User: What surface does this nanobody cover on its target, a DUF3303 domain-containing protein from Bacteroidota?

Target: MNRYIVISNHTEADCRMAIKYFRAYHAGFLTHFEWGCYDDDHNAYAIIEADSHEQALMAVPPLFREKSKVIKLTHFKPFATVDTAHGTPSVDS

Starting nanobody: QVQLVESGGGSVQAGGSLRLSCAASGYTDSILAMAWFRQAPGKGDERVAVINTRDGSTNYADSVKGRFTISQDNAKNTVYLQMNSLKPEDTALYYCASFSRTADGIIRFNWGQGTQVTVSS

This is the structural model for those sequences.
């Protein structure tokens, strides 16, 4: 299971139409896409756990897949913490 | 983890019917929706049908609307796909997927191995 960011551009579509397509595609449950439209950024963004780029892309309706990017994210973990009760990380030499 | 096992695939003549089943096990309480996808040779994956497991809302691809019905049995965490009036273009590997929300708001997709459906003319 990998973590991906999915970025789906809808510059060539009305933002209201794009949001409606995404909602309908998911039967009313929203896949946690966040929308930049009010900040003049016509992209939808989601962080998705999936087994592959192809599976993560399936969160995007077909009409919008061509203008979508799927980027595998790497979490750089801090080293083991000295005191996990306080959540303070430590760095191993 | 959620594990998904599909069954019910097979060969059928055009105009016939099949019923697919997908049984979910593991951390099923986190599931928000379940869906059927299909992949035909040389084509991209298509979401065929989805059901919101909490309120029963559904959505279908236009290519199957009126012919396919998704349904659920919440007590068993099982979803079904009733496929009627099958056409040769419905020939594909059909897979089940579950959609879960994590505490961090991330969507987690789980996929089954798929079951083959072949429709001959």
């Amino acid at each position: 299971m990998n973590r991906y960011i999915v970025i789906s551009n809808h510059t060539e579509a009305d933002c209201r139409m794009a949001i409606k397509y995404f909602r309908a595609y998911h039967a009313g449950f929203l896949t946690h896409f966040e929308w930049g439209c009010y900040d003049d950024d016509h992209n939808a963004y989601a962080i998705i756990e999936a087994d592959s780029h192809e599976q993560a892309l399936m969160a995007v309706p077909p009409l919008f897949r061509e203008k979508s990017k799927v980027i595998k994210l790497t979490h750089f973990k801090p080293f083991a913490t000295v005191d996990t009760a306080h959540g303070t990380p430590s760095v191993d030499s | 983890q959620v594990q998904l096992v599909e069954s019910g695939g097979g060969s059928v003549q055009a105009g016939g019917s099949l019923r697919l089943s997908c049984a979910a096990s593991g951390y099923t309480d986190s599931i928000l929706a379940m869906a059927w996808f299909r992949q035909a040779p040389g084509k991209g994956d298509e979401r065929v049908a989805v059901i919101n497991t909490r309120d029963g809302s559904t959505n279908y691809a236009d290519s199957v609307k009126g012919r396919f019905t998704i349904s659920q049995d919440n007590a068993k965490n099982t979803v079904y796909l009733q496929m009627n009036s099958l056409k040769p273009e419905d020939t594909a590997l059909y897979y089940c997927a579950s959609f879960s929300r994590t505490a961090d708001g991330i969507i987690r997709f789980n996929w089954g191995q798929g079951t083959q459906v072949t429709v001959s003319s």

Advisor: It covers a helix end and loop from target Ala24 to His32, a strand around Glu49, and a helix bearing Gln55 and Met58. Numbering is sequential along each chain, with no antibody scheme. All structures and binding outcomes here are computed, and none is measured. Each design edits the best sequence so far, called the parent sequence.

User: The first design puts tyrosine in place of Phe99, valine in place of Gly105 and methionine in place of Phe109, all in the binder's CDR3 loop. Phe99 touches target Phe29, Gly105 hydrogen-bonds to target His32, and Phe109 lies against target Ile48 and Ala59. Would this strengthen the predicted grip?

Advisor: No, predicted binding stays roughly where it was, so the parent sequence stands. Tyr99 adds target His26 and Met109 reaches target Gln55 and Met58, but Val105 loses the hydrogen bond. Gains and losses may cancel.

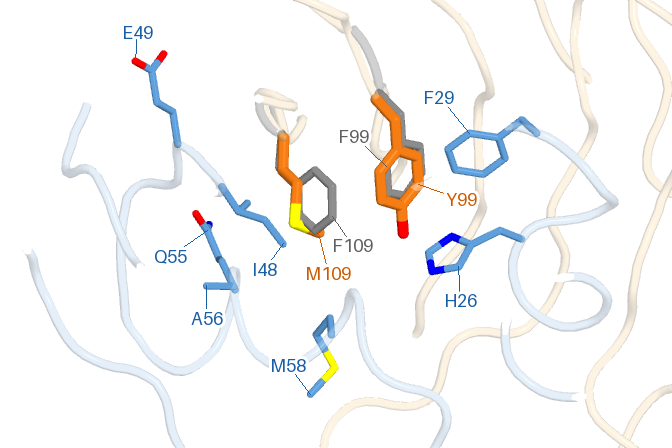
Methionine in place of Phe109 and tyrosine in place of Phe99 near target Phe29 and Met58, with old side chains gray, new ones orange and target residues blue. In every panel, a dashed line is a polar contact in that particular model; the text goes by what most predictions agree on, which may be fewer bonds.

User: Next come threonine in place of Val50, valine in place of Ile107, phenylalanine in place of Arg108 and methionine in place of Phe109. Val50, in CDR2, touches target His26 and Ala27, Ile107 touches target His32, and Arg108 forms a salt bridge with target Glu49. Is the predicted hold reduced?

Advisor: Yes, the predicted hold is greatly reduced, and no reliable pose emerges. Losing the salt bridge may contribute.

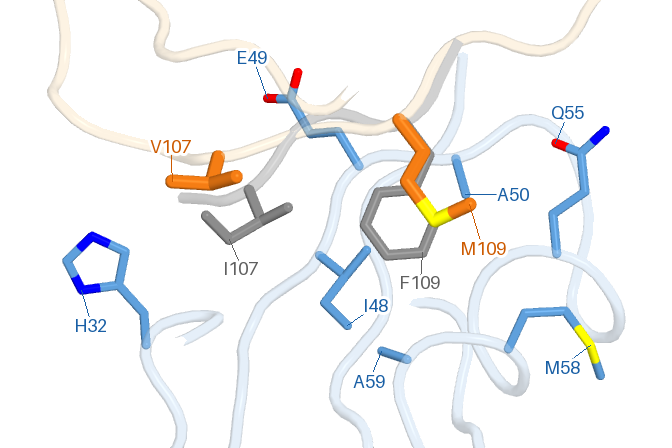
Methionine in place of Phe109 and valine in place of Ile107, overlaid on the parent sequence's pose near target His32 and Ile48.

User: Take tyrosine in place of Ser57, tryptophan in place of Phe99 and isoleucine in place of Phe109. Ser57, in CDR2, only grazes target Ala27. Does the modelled interaction weaken?

Advisor: Yes, it is predicted to weaken. Tyr57 rests on target Ala27 and Gly28, but Trp99 trades target Phe29 for His26, and Ile109 lacks the contact with target Ile48. Poorer hydrophobic packing could be responsible.

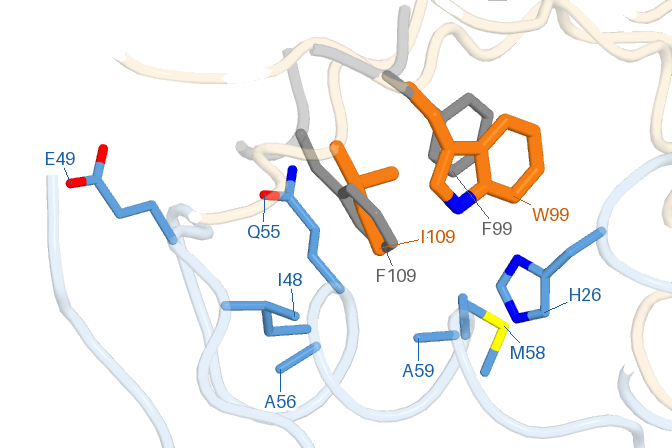
Isoleucine in place of Phe109 and tryptophan in place of Phe99, near target His26 and Ala59.

User: What about methionine in place of Asn52, leucine in place of Ile107 and histidine in place of Arg108? Asn52 brushes target Ala27 and Phe29. Is this design expected to bind less or more avidly?

Advisor: Far less avidly, by prediction, with no dependable pose. Histidine, short and mostly neutral, probably substitutes poorly for arginine beside target Glu49.

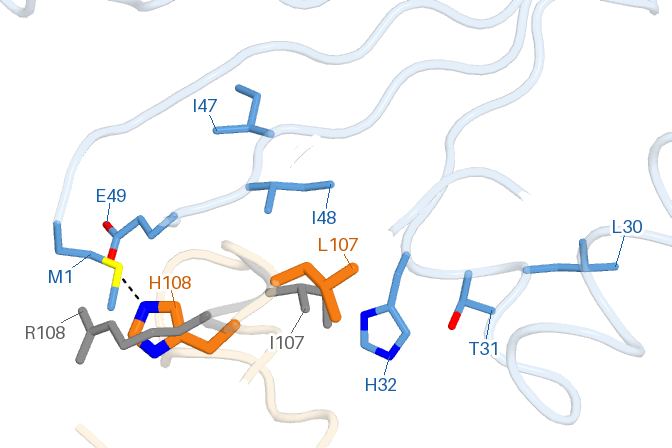
Leucine in place of Ile107 and histidine in place of Arg108, near target His32 and Glu49.

User: Consider threonine in place of Ser57, isoleucine in place of Asn59 and tyrosine in place of Arg101. Asn59 hydrogen-bonds to the backbone of target Ala24, and Arg101 to target His32. In which direction does predicted binding move?

Advisor: Steeply downward in the prediction, which cannot place the binder with confidence. Disrupting those hydrogen bonds is a possible cause.

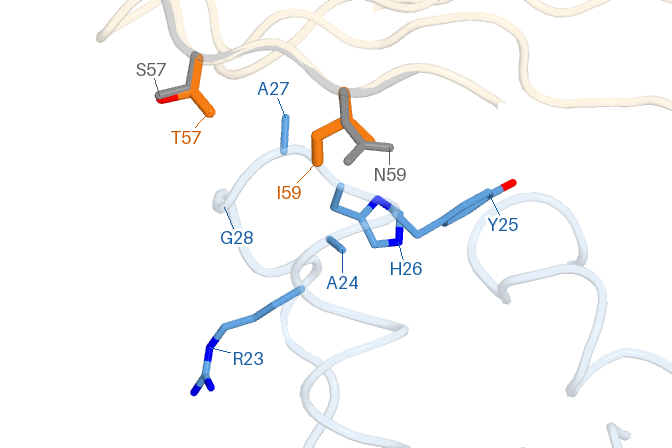
Isoleucine in place of Asn59 and threonine in place of Ser57, overlaid on the parent sequence's pose near target Ala24 and Ala27.

User: Would glycine in place of Arg101, glycine in place of Arg108 and leucine in place of Phe109 strengthen the modelled grip? The old residues meet target His32, Glu49 and Ile48, respectively.

Advisor: No, the modelled grip is much weaker and the pose uncertain. The glycines remove both arginine side chains and may leave CDR3 too flexible.

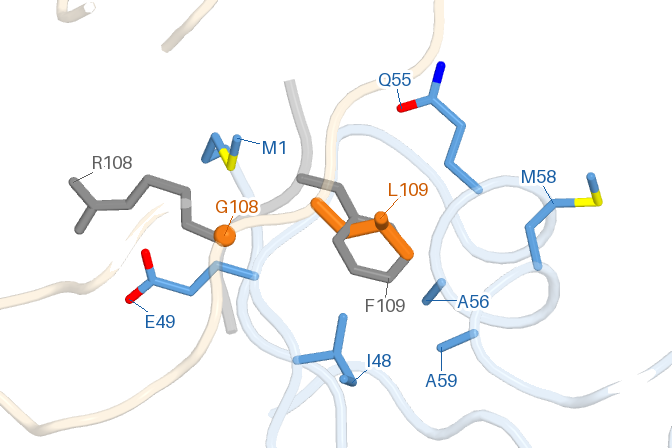
Leucine in place of Phe109 and glycine in place of Arg108, near target Ile48 and Glu49.

User: Now take arginine in place of Ser57, valine in place of Ile107 and isoleucine in place of Phe109. Ser57 sits near target Ala27, while the other two pair their backbones with target Glu49. Is the predicted hold reduced?

Advisor: No, the predicted hold becomes firmer, and this is the new parent sequence. Arg57 meets target Gly28, while Val107 and Ile109 keep the pairing and touch target His32 and Ile48, respectively. Beta-branched residues suit strands, which may help, but each also appears in a losing design, so no single edit earns the credit.

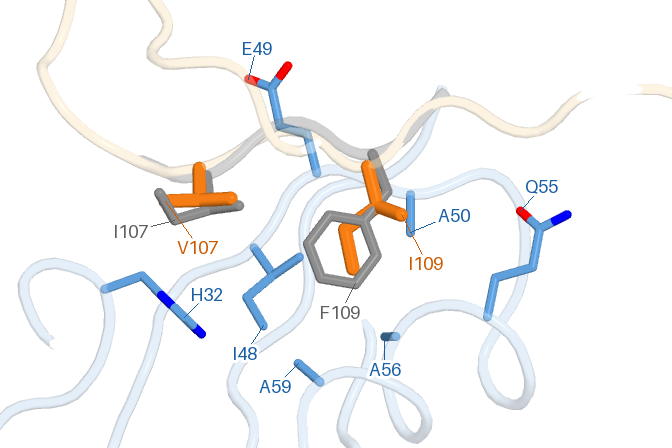
Isoleucine in place of Phe109 and valine in place of Ile107, near target His32, Ile48 and Glu49.

User: Next are tyrosine in place of Arg57, tryptophan in place of Phe99, arginine in place of Ile106 and lysine in place of Val107. Phe99 now touches target His26, and Ile106 lies against target Arg3, Ile47 and Glu49. Does the computed interaction weaken?

Advisor: Yes, the computed interaction weakens sharply, leaving no trustworthy pose. Arg106 might be repelled by target Arg3, and Lys107 puts a charge where a nonpolar side chain was packed.

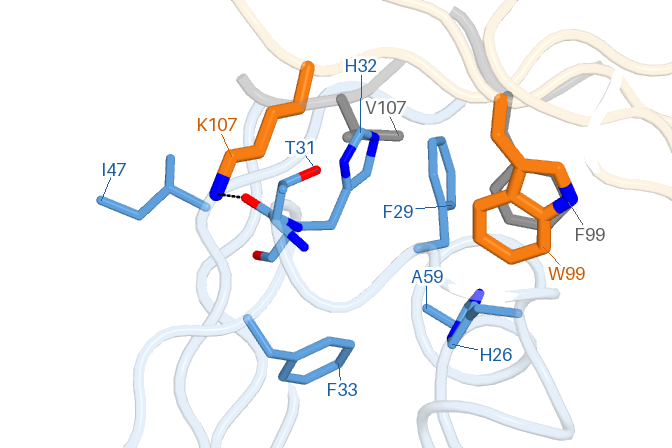
Lysine in place of Val107 and tryptophan in place of Phe99, near target His26 and His32.

User: How about proline in place of Ala33, isoleucine in place of Thr102, threonine in place of Val107 and glycine in place of Arg108? Ala33, in CDR1, now has no consistent contact, and Thr102 skims target Glu49. Is predicted binding less or more avid?

Advisor: Much less avid, as modelled, with no settled pose. Proline may distort CDR1, and glycine again removes the salt bridge to target Glu49.

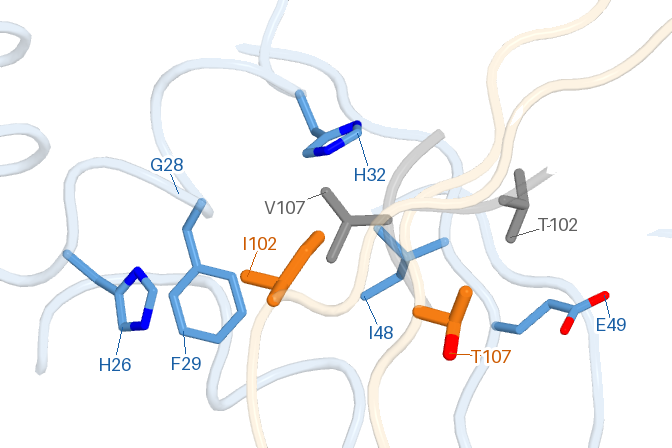
Threonine in place of Val107 and isoleucine in place of Thr102, near target His32 and Glu49.

User: Which way do valine in place of Leu32, threonine in place of Ala33 and lysine in place of Thr102 push predicted binding? Leu32 rests on target Phe29.

Advisor: Upward, by prediction, and all three edits enter the parent sequence. Val32 keeps that contact, Thr33 grazes the same target loop, and Lys102 forms a salt bridge with target Glu49, though close to the target's positive Arg3. Binder Val107 gains a backbone hydrogen bond to target Ile47, while binder Asp104 loses its salt bridge with Arg3. Better anchoring along the strand may outweigh the costs.

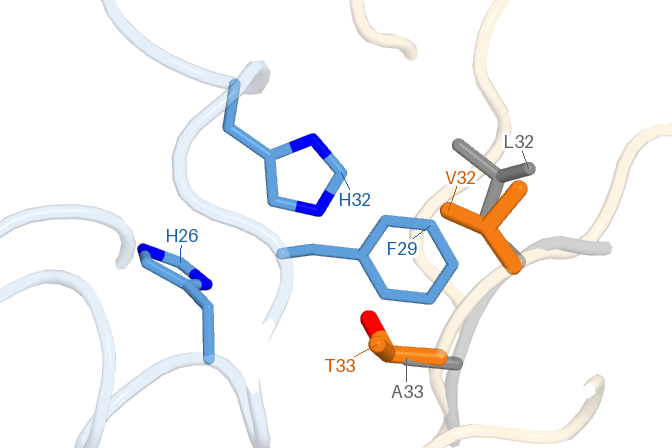
Valine in place of Leu32 and threonine in place of Ala33, near target His26, Phe29 and His32.

User: Would restoring serine in place of Arg57, threonine in place of Lys102, isoleucine in place of Val107 and phenylalanine in place of Ile109 strengthen the predicted grip? Arg57 now only brushes target Ala27 and Gly28, and the others engage the target strand.

Advisor: No, the predicted grip weakens. Thr102 loses the salt bridge, Ile107 lacks the backbone bond to target Ile47, and Phe109 leaves target Ile48 for Gln55 and Met58. This suggests the strand contacts matter.

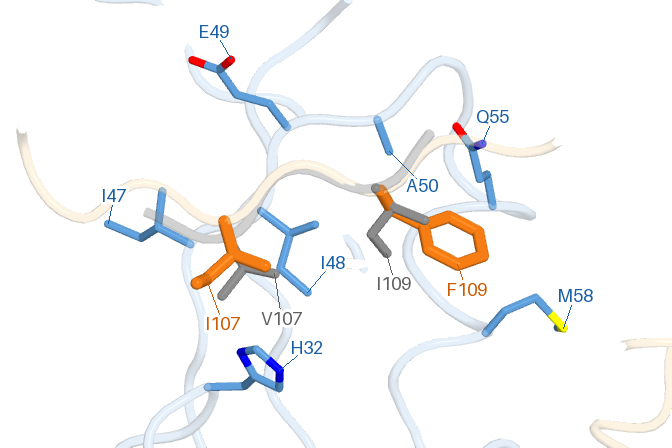
Phenylalanine in place of Ile109 and isoleucine in place of Val107, near target Ile47, Ile48 and Met58.

User: Do alanine in place of Thr33, methionine in place of Ile51 and methionine in place of Arg108 reduce the modelled hold? Ile51 hardly reaches target Ala27, and Arg108 still bridges to target Glu49.

Advisor: Yes, the modelled hold is reduced. Met108 lies against target Met1 and Glu49 but offers no charge, Met51 has no lasting contact, and Ala33 grazes target Leu30. Binder Phe99 also loses its packing, so the missing salt bridge may be only part of the cause.

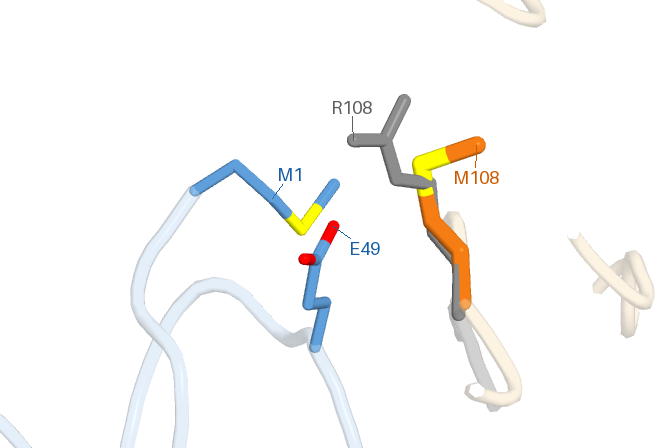
Methionine in place of Arg108, beside target Met1 and Glu49.

User: Consider threonine in place of Asp55, methionine in place of Phe99, glycine in place of Asp104 and asparagine in place of Gly105. Only Phe99 has stable contacts, with target His26, His32 and Ala59. Does the predicted interaction weaken?

Advisor: No, the predicted interaction tightens, making this the parent sequence. Met99 nestles among target His26, Phe29 and His32, and Asn105 hydrogen-bonds to target Glu34 and the backbone of target Thr31. Thr55 and Gly104 find no steady partner. Flexible packing and the new polar bonds plausibly help, though neither is tested alone.

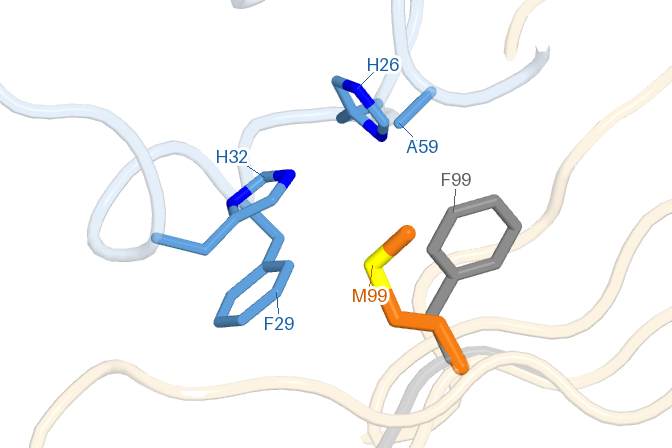
Methionine in place of Phe99, near target His26, Phe29 and His32.

User: Next come isoleucine in place of Val32, phenylalanine in place of Ile106 and valine in place of Arg108. On the target, Val32 touches Phe29, Ile106 touches Ile47 and Glu49, and Arg108 touches Met1 and Glu49. Is expected binding less or more avid?

Advisor: Far less avid, as computed. Ile32 loses target Phe29, Phe106 meets target Arg3 and Ile47, and Val108 keeps arginine's partners. Binder Asn105 loses its hydrogen bonds, so the edits may unsettle neighbouring parts of CDR3.

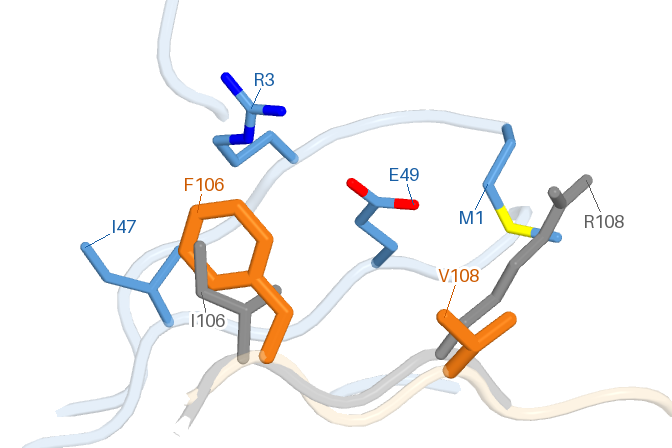
Phenylalanine in place of Ile106 and valine in place of Arg108, near target Arg3, Ile47 and Glu49.

User: Where do isoleucine in place of Met99, tyrosine in place of Lys102 and tryptophan in place of Val107 push predicted binding? Lys102 bridges to target Glu49, and Val107 contacts target Phe29, His32 and Ile48.

Advisor: Downward, in the prediction. Ile99 merely skims the target histidines, Tyr102 touches target Glu49 without a salt bridge, and Trp107 swaps target Ile48 for Thr31. Its bulk may displace binder Asn105, whose hydrogen bonds disappear.

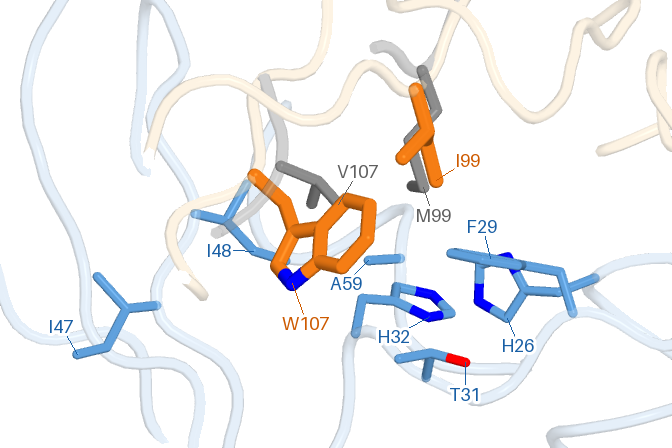
Tryptophan in place of Val107 and isoleucine in place of Met99, near target Phe29, Thr31 and His32.

User: Take glycine in place of Val32, methionine in place of Thr33, aspartate in place of Asn52 and leucine in place of Arg101. Asn52 now hydrogen-bonds to the backbone of target Ala27, the others touch target Phe29, and Arg101 also bonds to target Thr31. Would the modelled grip strengthen?

Advisor: No, the modelled grip weakens greatly, and the binder shifts. Met33 meets target Gly28 and Phe29, and Leu101 meets target His32, but Gly32 and Asp52 lose contact. Losing hydrogen bonds to the target loop probably lets the binder slide.

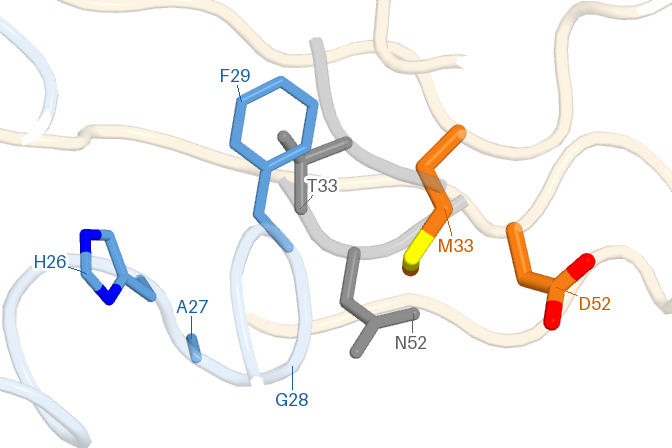
Methionine in place of Thr33 and aspartate in place of Asn52, near target Ala27 and Phe29.

User: Which design is best overall?

Advisor: It is the one carrying Val32, Thr33, Thr55, Arg57, Met99, Lys102, Gly104, Asn105, Val107 and Ile109. It is predicted to bind far better than the start, with moderate confidence in the interface.

Final nanobody: QVQLVESGGGSVQAGGSLRLSCAASGYTDSIVTMAWFRQAPGKGDERVAVINTRTGRTNYADSVKGRFTISQDNAKNTVYLQMNSLKPEDTALYYCASMSRKAGNIVRINWGQGTQVTVSS

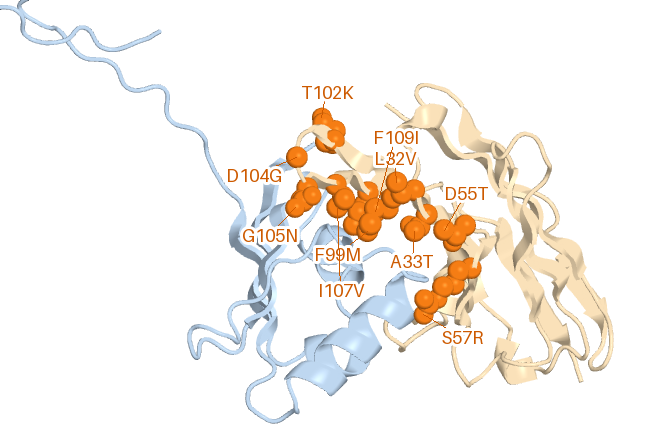
The final complex, with the target pale blue, the binder pale orange and side chains that differ from the start as orange spheres.

User: What does this target want from a binder?

Advisor: The predictions favor a CDR3 that pairs its backbone with target Ile47 and Glu49, using compact, nonpolar Val107 and Ile109, with positive Lys102 and Arg108 near the glutamate. Around target Phe29, they favor packing from binder Val32, Thr33 and flexible Met99, flanked by hydrogen bonds from binder Asn52, Arg101 and Asn105. In the unedited framework, Phe37 and Trp111 cover target Met58, and Arg47 holds target Tyr25.

Because the edits come in groups, each preference is an inference. Still, every design replacing binder Arg101, Ile106 or Arg108 is predicted to bind worse, as is every design with tryptophan at 99, or with leucine, lysine, threonine or tryptophan at 107, so the predictions favor avoiding those edits.